Nanobody variants against a MmcQ/YjbR family protein

The target is a MmcQ/YjbR family DNA-binding protein from Chitinophagaceae.

Target sequence: MVTAENAKAIALSLPETGEQRHFNRTAFTVKKKIFATLSFEDKTLNLKFTPEAQFIFCPPGSDIIFAIPNGWGRQGWTTINLDKASKKLVMDALKEAYRIRVAK

Starting nanobody, numbered sequentially along the chain: QVQLQESGGGLVQPGGSLRLSCAASGFTISDASMSWVRQAPGEGREWVSDIFPDDGKTFYADSVKGRFTIARDNVKNTLYLLMDSLKSDDTAVYYCARGYGPDPDVPPVGYDHWGQGTQVTVSS

Co-folded model of the target and the binder:
């Protein structure tokens, strides 16, 4: 498991990242664009992947990391349940979402 | 104040068609992500379809793709769900819902307004 505070620390460790409030979630930004959001209450991390990265990261039927079940998920948005995730998974996922955002 | 009001539900035989409507007031429907969500008896809520703000890009759950069409009429400020080839598994209360969040490229935090729902019953 990964605490919401550890997930936040990992996100902000990436170069030139910022944070801002996004309703009841913390949003992480690079180049003024959001690449991930975090809920302390729900202990979830939402990340913007490409559909290709989402396929690689999300095993079928996973309750640990999965596409958000709506049109946002169909475009690559993916949820990690921090209570069930390894630190390695959270680090790898945050690095990938960050890489995708800075490449644009 | 924001209000959503569904209509058009009813009893229909398998293979039949229905059109659901959701009249919106208090906001411009094309400025928000709009969704249909359904709830069968004794089940949790199941996402059915989205239409995104501005360009109107649409998405569907696998269980309804090819049979249902989401649309909106910006002049009447109304959301639609056109339902064809209905099956008994489609029996549910259908809700329209508004997603909220300031950035259309980021998932809404949740749904901030729901209609009261309209019953669709598919039975032989």
């Amino acid at each position: 498991m990964v605490t919401a505070e550890n997930a936040k620390a990992i996100a902000l460790s990436l170069p030139e990242t910022g944070e801002q409030r996004h309703f009841n979630r913390t949003a992480f930004t690079v180049k003024k664009k959001i690449f991930a959001t975090l809920s302390f209450e729900d202990k979830t991390l939402n990340l913007k992947f490409t559909p290709e990265a989402q396929f690689i990261f999300c095993p079928p039927g996973s309750d640990i990391i999965f596409a958000i079940p709506n049109g946002w998920g169909r475009q690559g948005w993916t949820t990690i349940n921090l209570d069930k995730a390894s630190k390695k998974l959270v680090m790898d996922a945050l690095k990938e979402a960050y890489r995708i955002r800075v490449a644009k | 104040q924001v209000q959503l009001q569904e209509s058009g539900g009813g009893l229909v035989q398998p293979g039949g068609s229905l059109r659901l409507s959701c009249a919106a007031s208090g906001f411009t429907i094309s400025d928000a992500s709009m969704s249909w969500v359904r709830q069968a008896p004794g089940e949790g809520r199941e996402w059915v379809s989205d239409i995104f703000p501005d360009d109107g890009k649409t998405f569907y759950a696998d269980s309804v793709k090819g049979r249902f069409t989401i649309a909106r009429d910006n002049v009447k400020n109304t959301l639609y769900l056109l339902m064809d080839s209905l099956k008994s598994d489609d029996t549910a209360v259908y809700y329209c819902a508004r997603g909220y969040g300031p950035d259309p490229d980021v998932p809404p935090v949740g749904y901030d307004h729901w209609g009261q729902g309209t019953q669709v019953t598919v039975s032989s």

All structures and binding outcomes here are computed predictions, and none has been tested by experiment.

What does F to N at position 59, in the nanobody's CDR2, do to the starting design? It is predicted to weaken binding, so the start remains the baseline. The F59 ring lies against the target's G71, R74 and Q75, all in a helical stretch, whereas the N59 candidate has no reliable modelled pose. A small polar amide probably cannot replace the broad surface that the ring offers this helix.

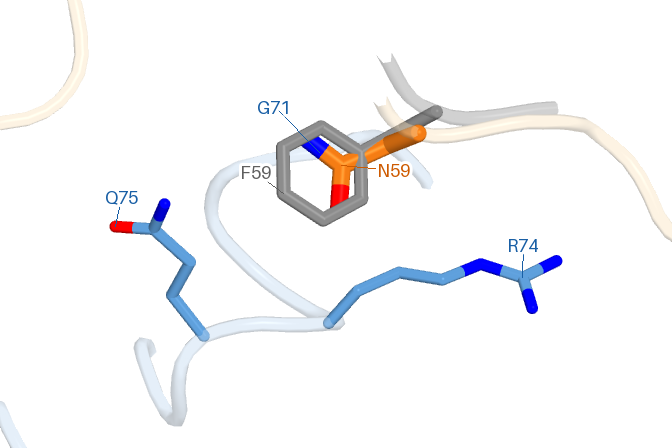
F to N at position 59 beside target G71, R74 and Q75, with the old side chain gray, the new one orange and target residues blue. Throughout, dashed lines are the polar contacts of just the one model drawn; the text follows the consensus of the predictions, so the two can differ.

How does F to I at position 52, also in CDR2, fare? This edit is predicted to weaken binding greatly and is dropped. In the baseline, F52 rests on the target's G71 and W72. The candidate cannot be placed with confidence, so its contacts are unknown. Glycine leaves the backbone exposed, and a flat ring may cover it better than a branched chain can.

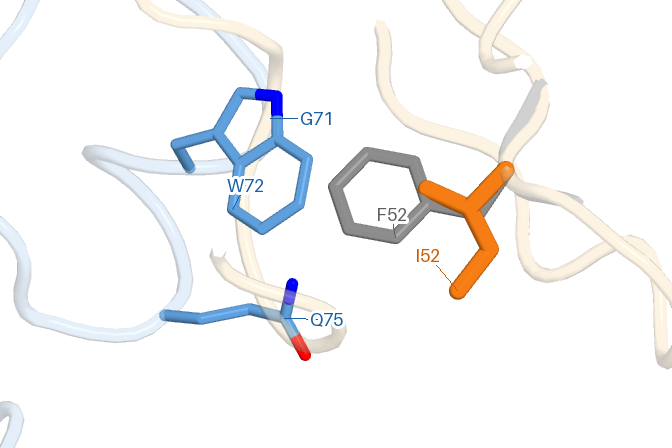
F to I at position 52, laid onto the baseline pose, with target G71, W72 and Q75.

What about F to R at position 52? Predicted binding is again much weaker, and the baseline stands. No dependable pose shows what replaces the ring's packing on target G71 and W72. Arginine can stack on tryptophan, but its charge and flexibility may be costly here.

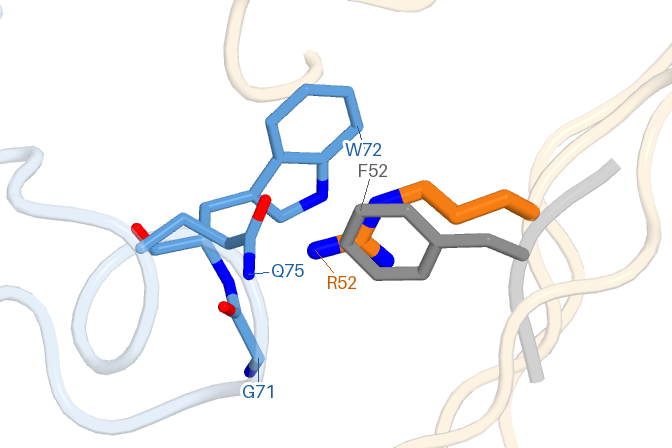
F to R at position 52, near target G71, W72 and Q75.

Does P to E at position 102, in CDR3, make a difference? Binding is predicted to stay about the same, and the edit is not kept. P102 touches the target's H22 and F23, while E102 touches only F23. That suggests that neither this contact with H22 nor a rigid proline at this spot is essential.

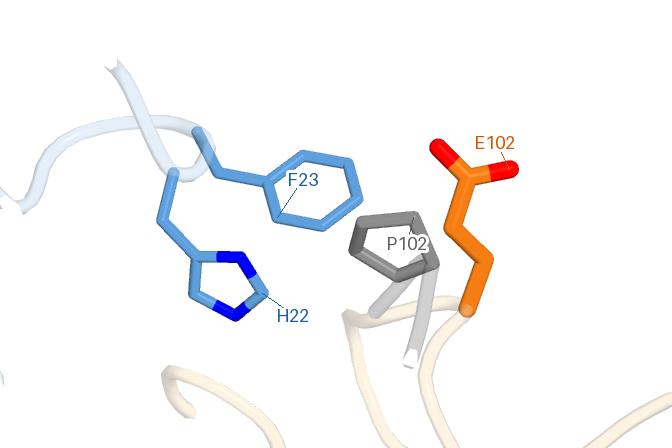
P to E at position 102, with target H22 and F23.

What follows from Y to R at position 100, in the same loop? The candidate is predicted to bind about as well as the baseline, which keeps Y100. Either side chain packs against F23 in a target loop, although the binder's P102 loses touch with target H22. Arginine's long hydrocarbon stem or flat tip may be an adequate substitute for the ring.

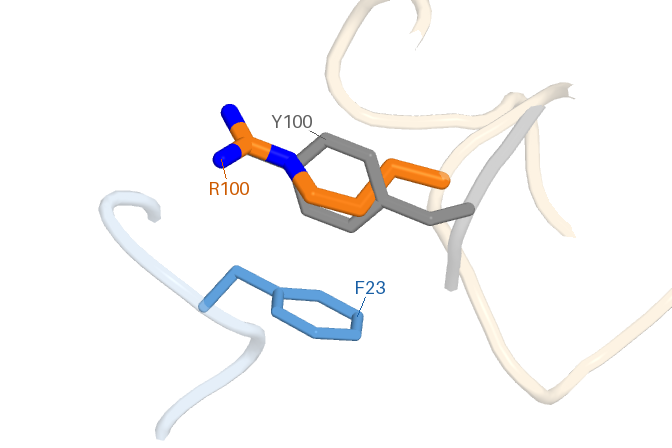
Y to R at position 100, next to target F23.

How does D to M at position 105, further along CDR3, compare? It leaves predicted binding essentially unchanged and is not carried forward. D105 makes a backbone hydrogen bond to the target's W77, while M105 only grazes W72 and W77. The contacts do not explain why losing that bond costs so little.

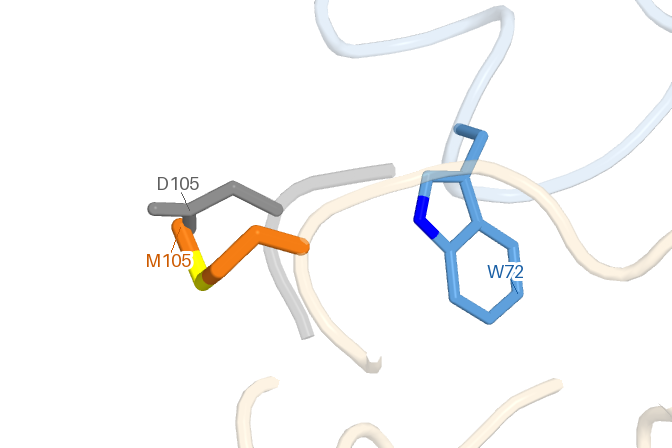
D to M at position 105, with target W72.

What is the effect of F to Y at position 52? It is predicted to weaken binding, though less than isoleucine or arginine, and F52 stays. The packing on target G71 and W72 gives way to an uncertain pose. Tyrosine adds only a hydroxyl to the ring, so the site may lack room for that group or a partner to bond with it.

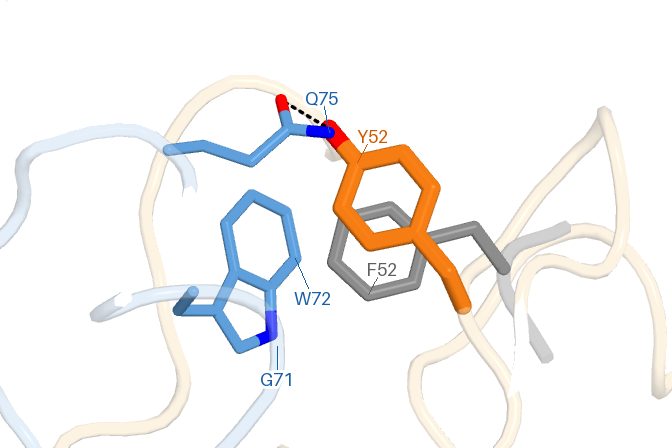
F to Y at position 52, alongside target G71, W72 and Q75.

What happens with V to P at position 109, in CDR3? The edit is predicted to strengthen binding greatly, and this candidate becomes the baseline. Both valine and proline pack against the target's F23, so the contact changes lie elsewhere. The binder's P107 gains a backbone hydrogen bond to target H22 and its P108 now meets F23, while its P102 leaves H22. Proline restricts the backbone, and a third in a row plausibly holds the loop in a shape that fits this surface.

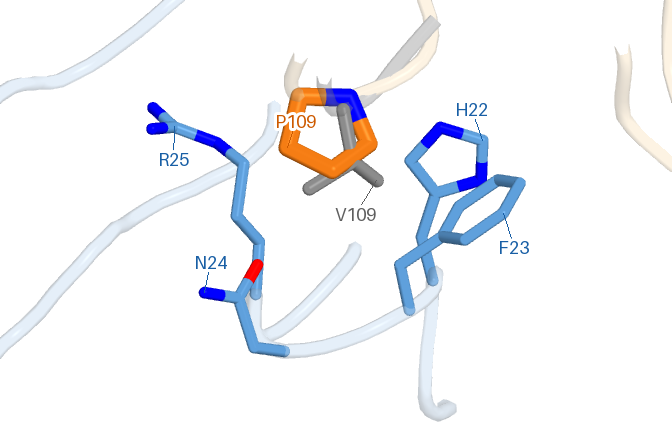
V to P at position 109, with target H22, F23, N24 and R25.

With P109 in place, what does G to T at position 101 do? Binding is predicted to strengthen by a large margin, so the baseline now carries both edits. G101, in CDR3, only brushes the target's F23, whereas T101 packs against its W72. Threonine supplies a side chain where there was none and is less flexible than glycine, so added packing and a steadier loop may both contribute.

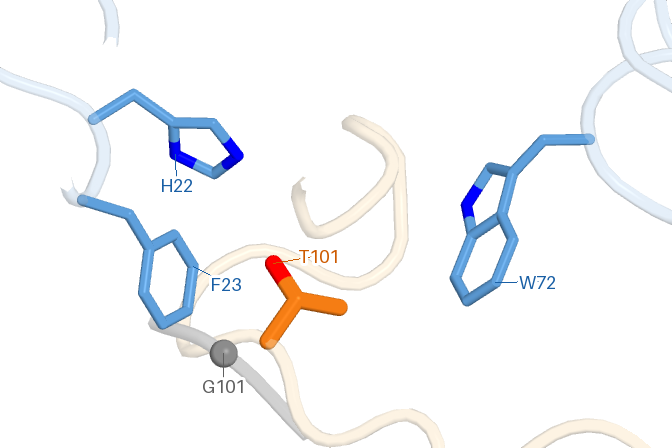
G to T at position 101, with target H22, F23 and W72.

How does F to Y at position 52 behave on this baseline? Here it is predicted to weaken binding sharply, and it is set aside. F52 sits on target G71 and W72, but Y52 makes no consistent contact with the target. W72 also loses its packing with the binder's S33 and its backbone hydrogen bond with the binder's P104. The extra hydroxyl appears to disturb the fit well beyond its own position.

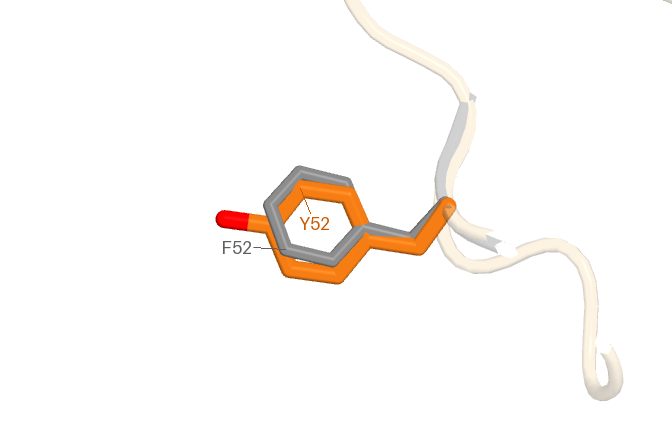
F to Y at position 52, with the old binder laid onto the new pose and no target residue close enough to draw.

What comes of P to A at position 109? Predicted binding weakens, and proline is retained. A109 still lies against the target's F23, as P109 does, so the contacts alone do not account for the difference. The result fits the idea that proline matters for its restraint on the backbone.

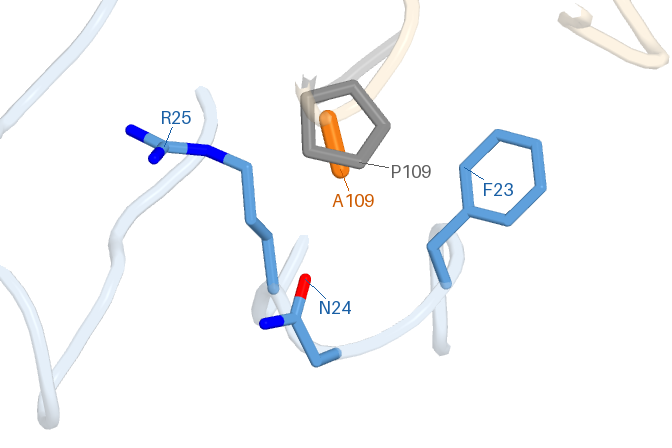
P to A at position 109, near target F23, N24 and R25.

Where does P to Y at position 107, in CDR3, lead? It is predicted to weaken binding severely, leaving the baseline as it is. Y107 keeps proline's backbone hydrogen bond to target H22 and its packing on W72 and W77, and it also reaches I68. However, the binder's K65 now lies close to the target's R74, bringing two positive charges together. That repulsion, the ring's bulk or a looser loop could outweigh the added contact.

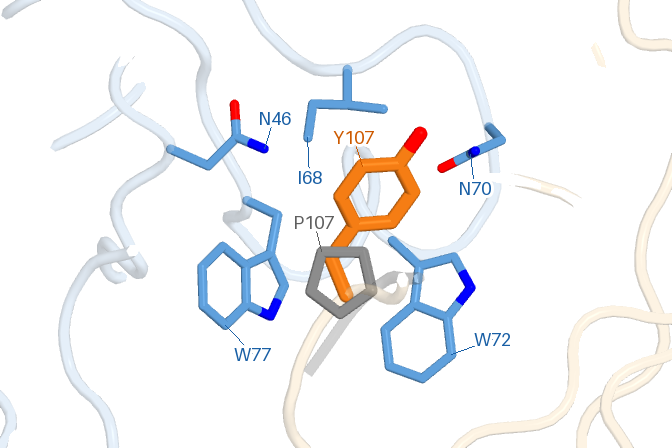
P to Y at position 107, among target N46, I68, N70, W72 and W77.

What does S to F at position 33, in CDR1, change? The edit is predicted to weaken binding and is not adopted. S33 touches the target's W72, and F33 touches both W72 and N70. Meanwhile the binder's P104 loses its backbone hydrogen bond to W72, and its P108 comes off target F23. The larger side chain seems to make its new contact at the expense of CDR3's fit.

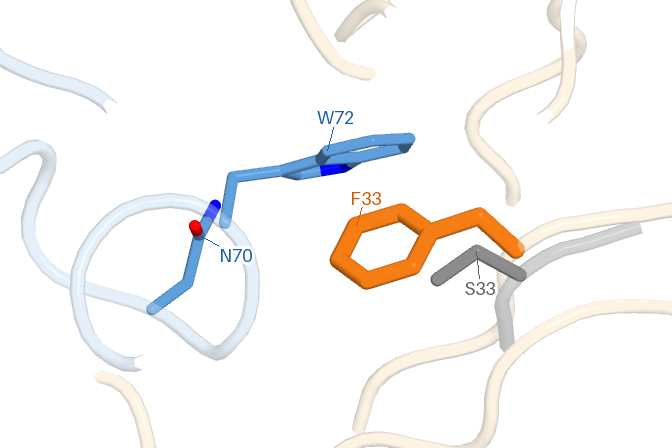
S to F at position 33, with target N70 and W72.

How does a candidate with F to W at position 52 perform? Binding is predicted to weaken greatly, so F52 remains. There is no trustworthy pose to compare with phenylalanine's packing on target G71 and W72. Taken with the tyrosine results, this suggests that being aromatic is not enough and that the ring's size and polarity matter too.

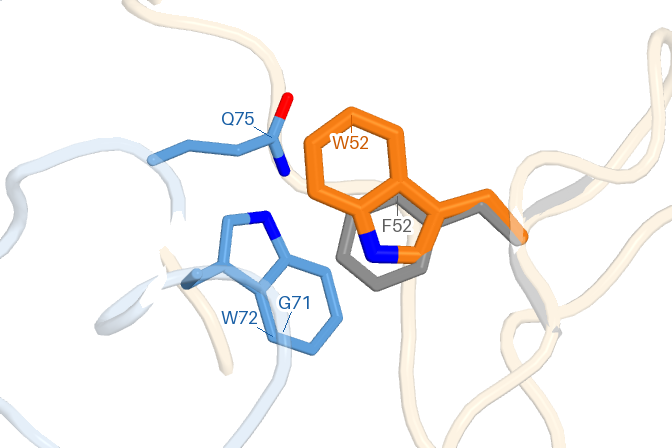
F to W at position 52, laid onto the baseline pose, with target G71, W72 and Q75.

What results from P to N at position 109? It is predicted to weaken binding, and the baseline holds. N109 preserves the contact with target F23 and adds a hydrogen bond to N24, but the binder's P108 no longer packs on F23. A new hydrogen bond must compete with water, and this one probably does not repay the loss of proline's hold on the loop.

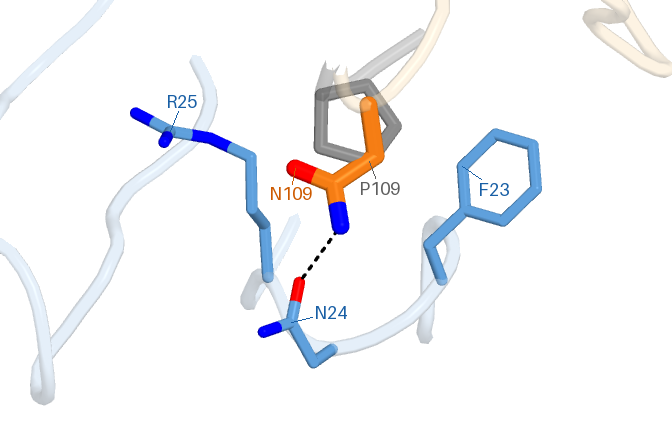
P to N at position 109, beside target F23, N24 and R25.

And P to L at position 109? This too is predicted to weaken binding and is discarded. L109 reaches the target's R25 as well as F23, and the binder's P102 regains target H22. In exchange, the binder loses the packing of S33 on W72, the backbone hydrogen bond from P104 to W72, and the packing of P108 on F23. Valine, alanine, asparagine and leucine all touch F23 yet trail proline, which points to loop shape as the likely cause.

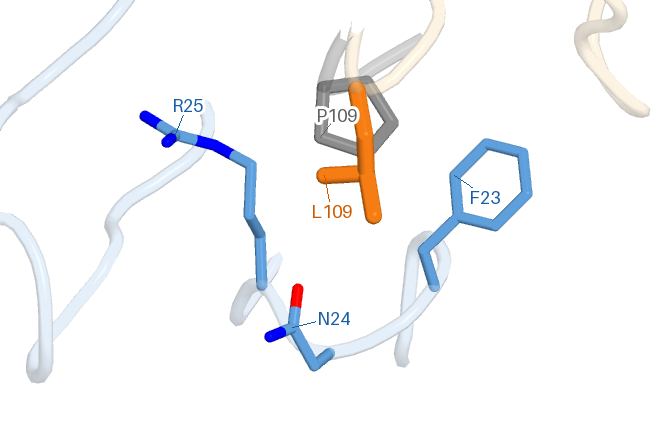
P to L at position 109, with target F23, N24 and R25.

What does F to I at position 52 do now that T101 and P109 are present? As on the starting design, it is predicted to weaken binding greatly, and it is not kept. I52 gives up the packing on target G71 and W72 and only skims Q75. The binder also loses P104's backbone hydrogen bond to W72 and P108's contact with F23. The CDR3 edits apparently cannot make up for the missing ring.

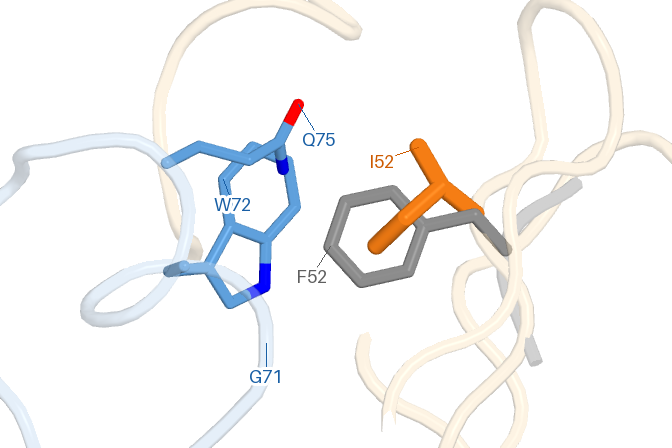
F to I at position 52, near target G71, W72 and Q75.

How does F to V at position 52 turn out? The prediction is much weaker binding, so the baseline is unchanged. The candidate has no convincing pose. Valine is branched like isoleucine and shorter still, so it probably cannot cover target G71 and W72 as phenylalanine does.

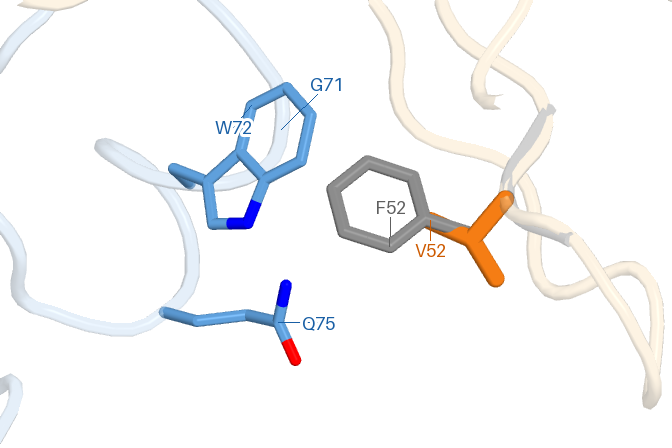
F to V at position 52, laid onto the baseline pose, with target G71, W72 and Q75.

The best candidate overall combines V to P at position 109 with G to T at position 101. It is predicted to bind far more strongly than the start, and its interface is modelled with confidence.

Its sequence: QVQLQESGGGLVQPGGSLRLSCAASGFTISDASMSWVRQAPGEGREWVSDIFPDDGKTFYADSVKGRFTIARDNVKNTLYLLMDSLKSDDTAVYYCARGYTPDPDVPPPGYDHWGQGTQVTVSS

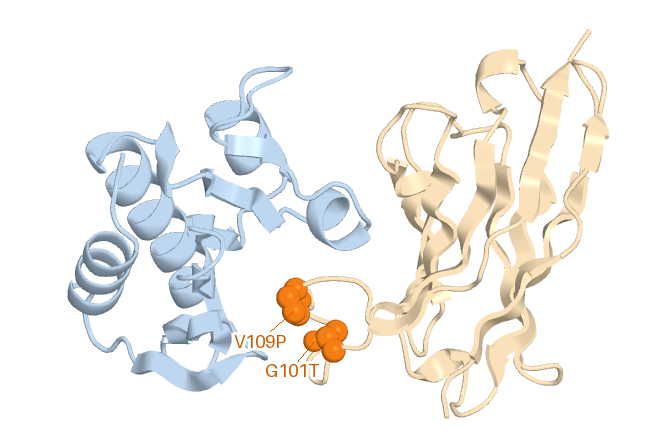
The whole final complex, with the target pale blue, the binder pale orange and the edited side chains T101 and P109 as orange spheres.

The predictions favor a binder that surrounds the target's W72 and covers the helix it belongs to. The binder's S33, F52, T101, P107 and P108 all pack on W72, and P104 adds a backbone hydrogen bond. Position 52 calls for phenylalanine, which outranks every branched, charged or larger aromatic replacement tried. Position 59 favors its ring over a small amide, position 101 favors threonine over glycine, and position 33 favors small serine over a bulky ring. The binder's W47 packs on target P69, N70 and R74, its D50 hydrogen bonds to the G71 backbone, and its Y60 and D62 hold R74 through a backbone hydrogen bond and a salt bridge, respectively, though no edit tests these positions.

Across the target's H22, F23, I34 and W77, the predictions favor a compact, nonpolar and probably rigid stretch of CDR3, running from V106 to P109, with proline preferred at 107 and 109. Positions 100, 102 and 105 each tolerate the one substitution tried on the starting design. The changes to avoid are replacing F52, giving up the ring at 59, adding bulk at 33, and trading proline at 107 or 109 for an extra contact, since touching more of this target can still mean weaker predicted binding.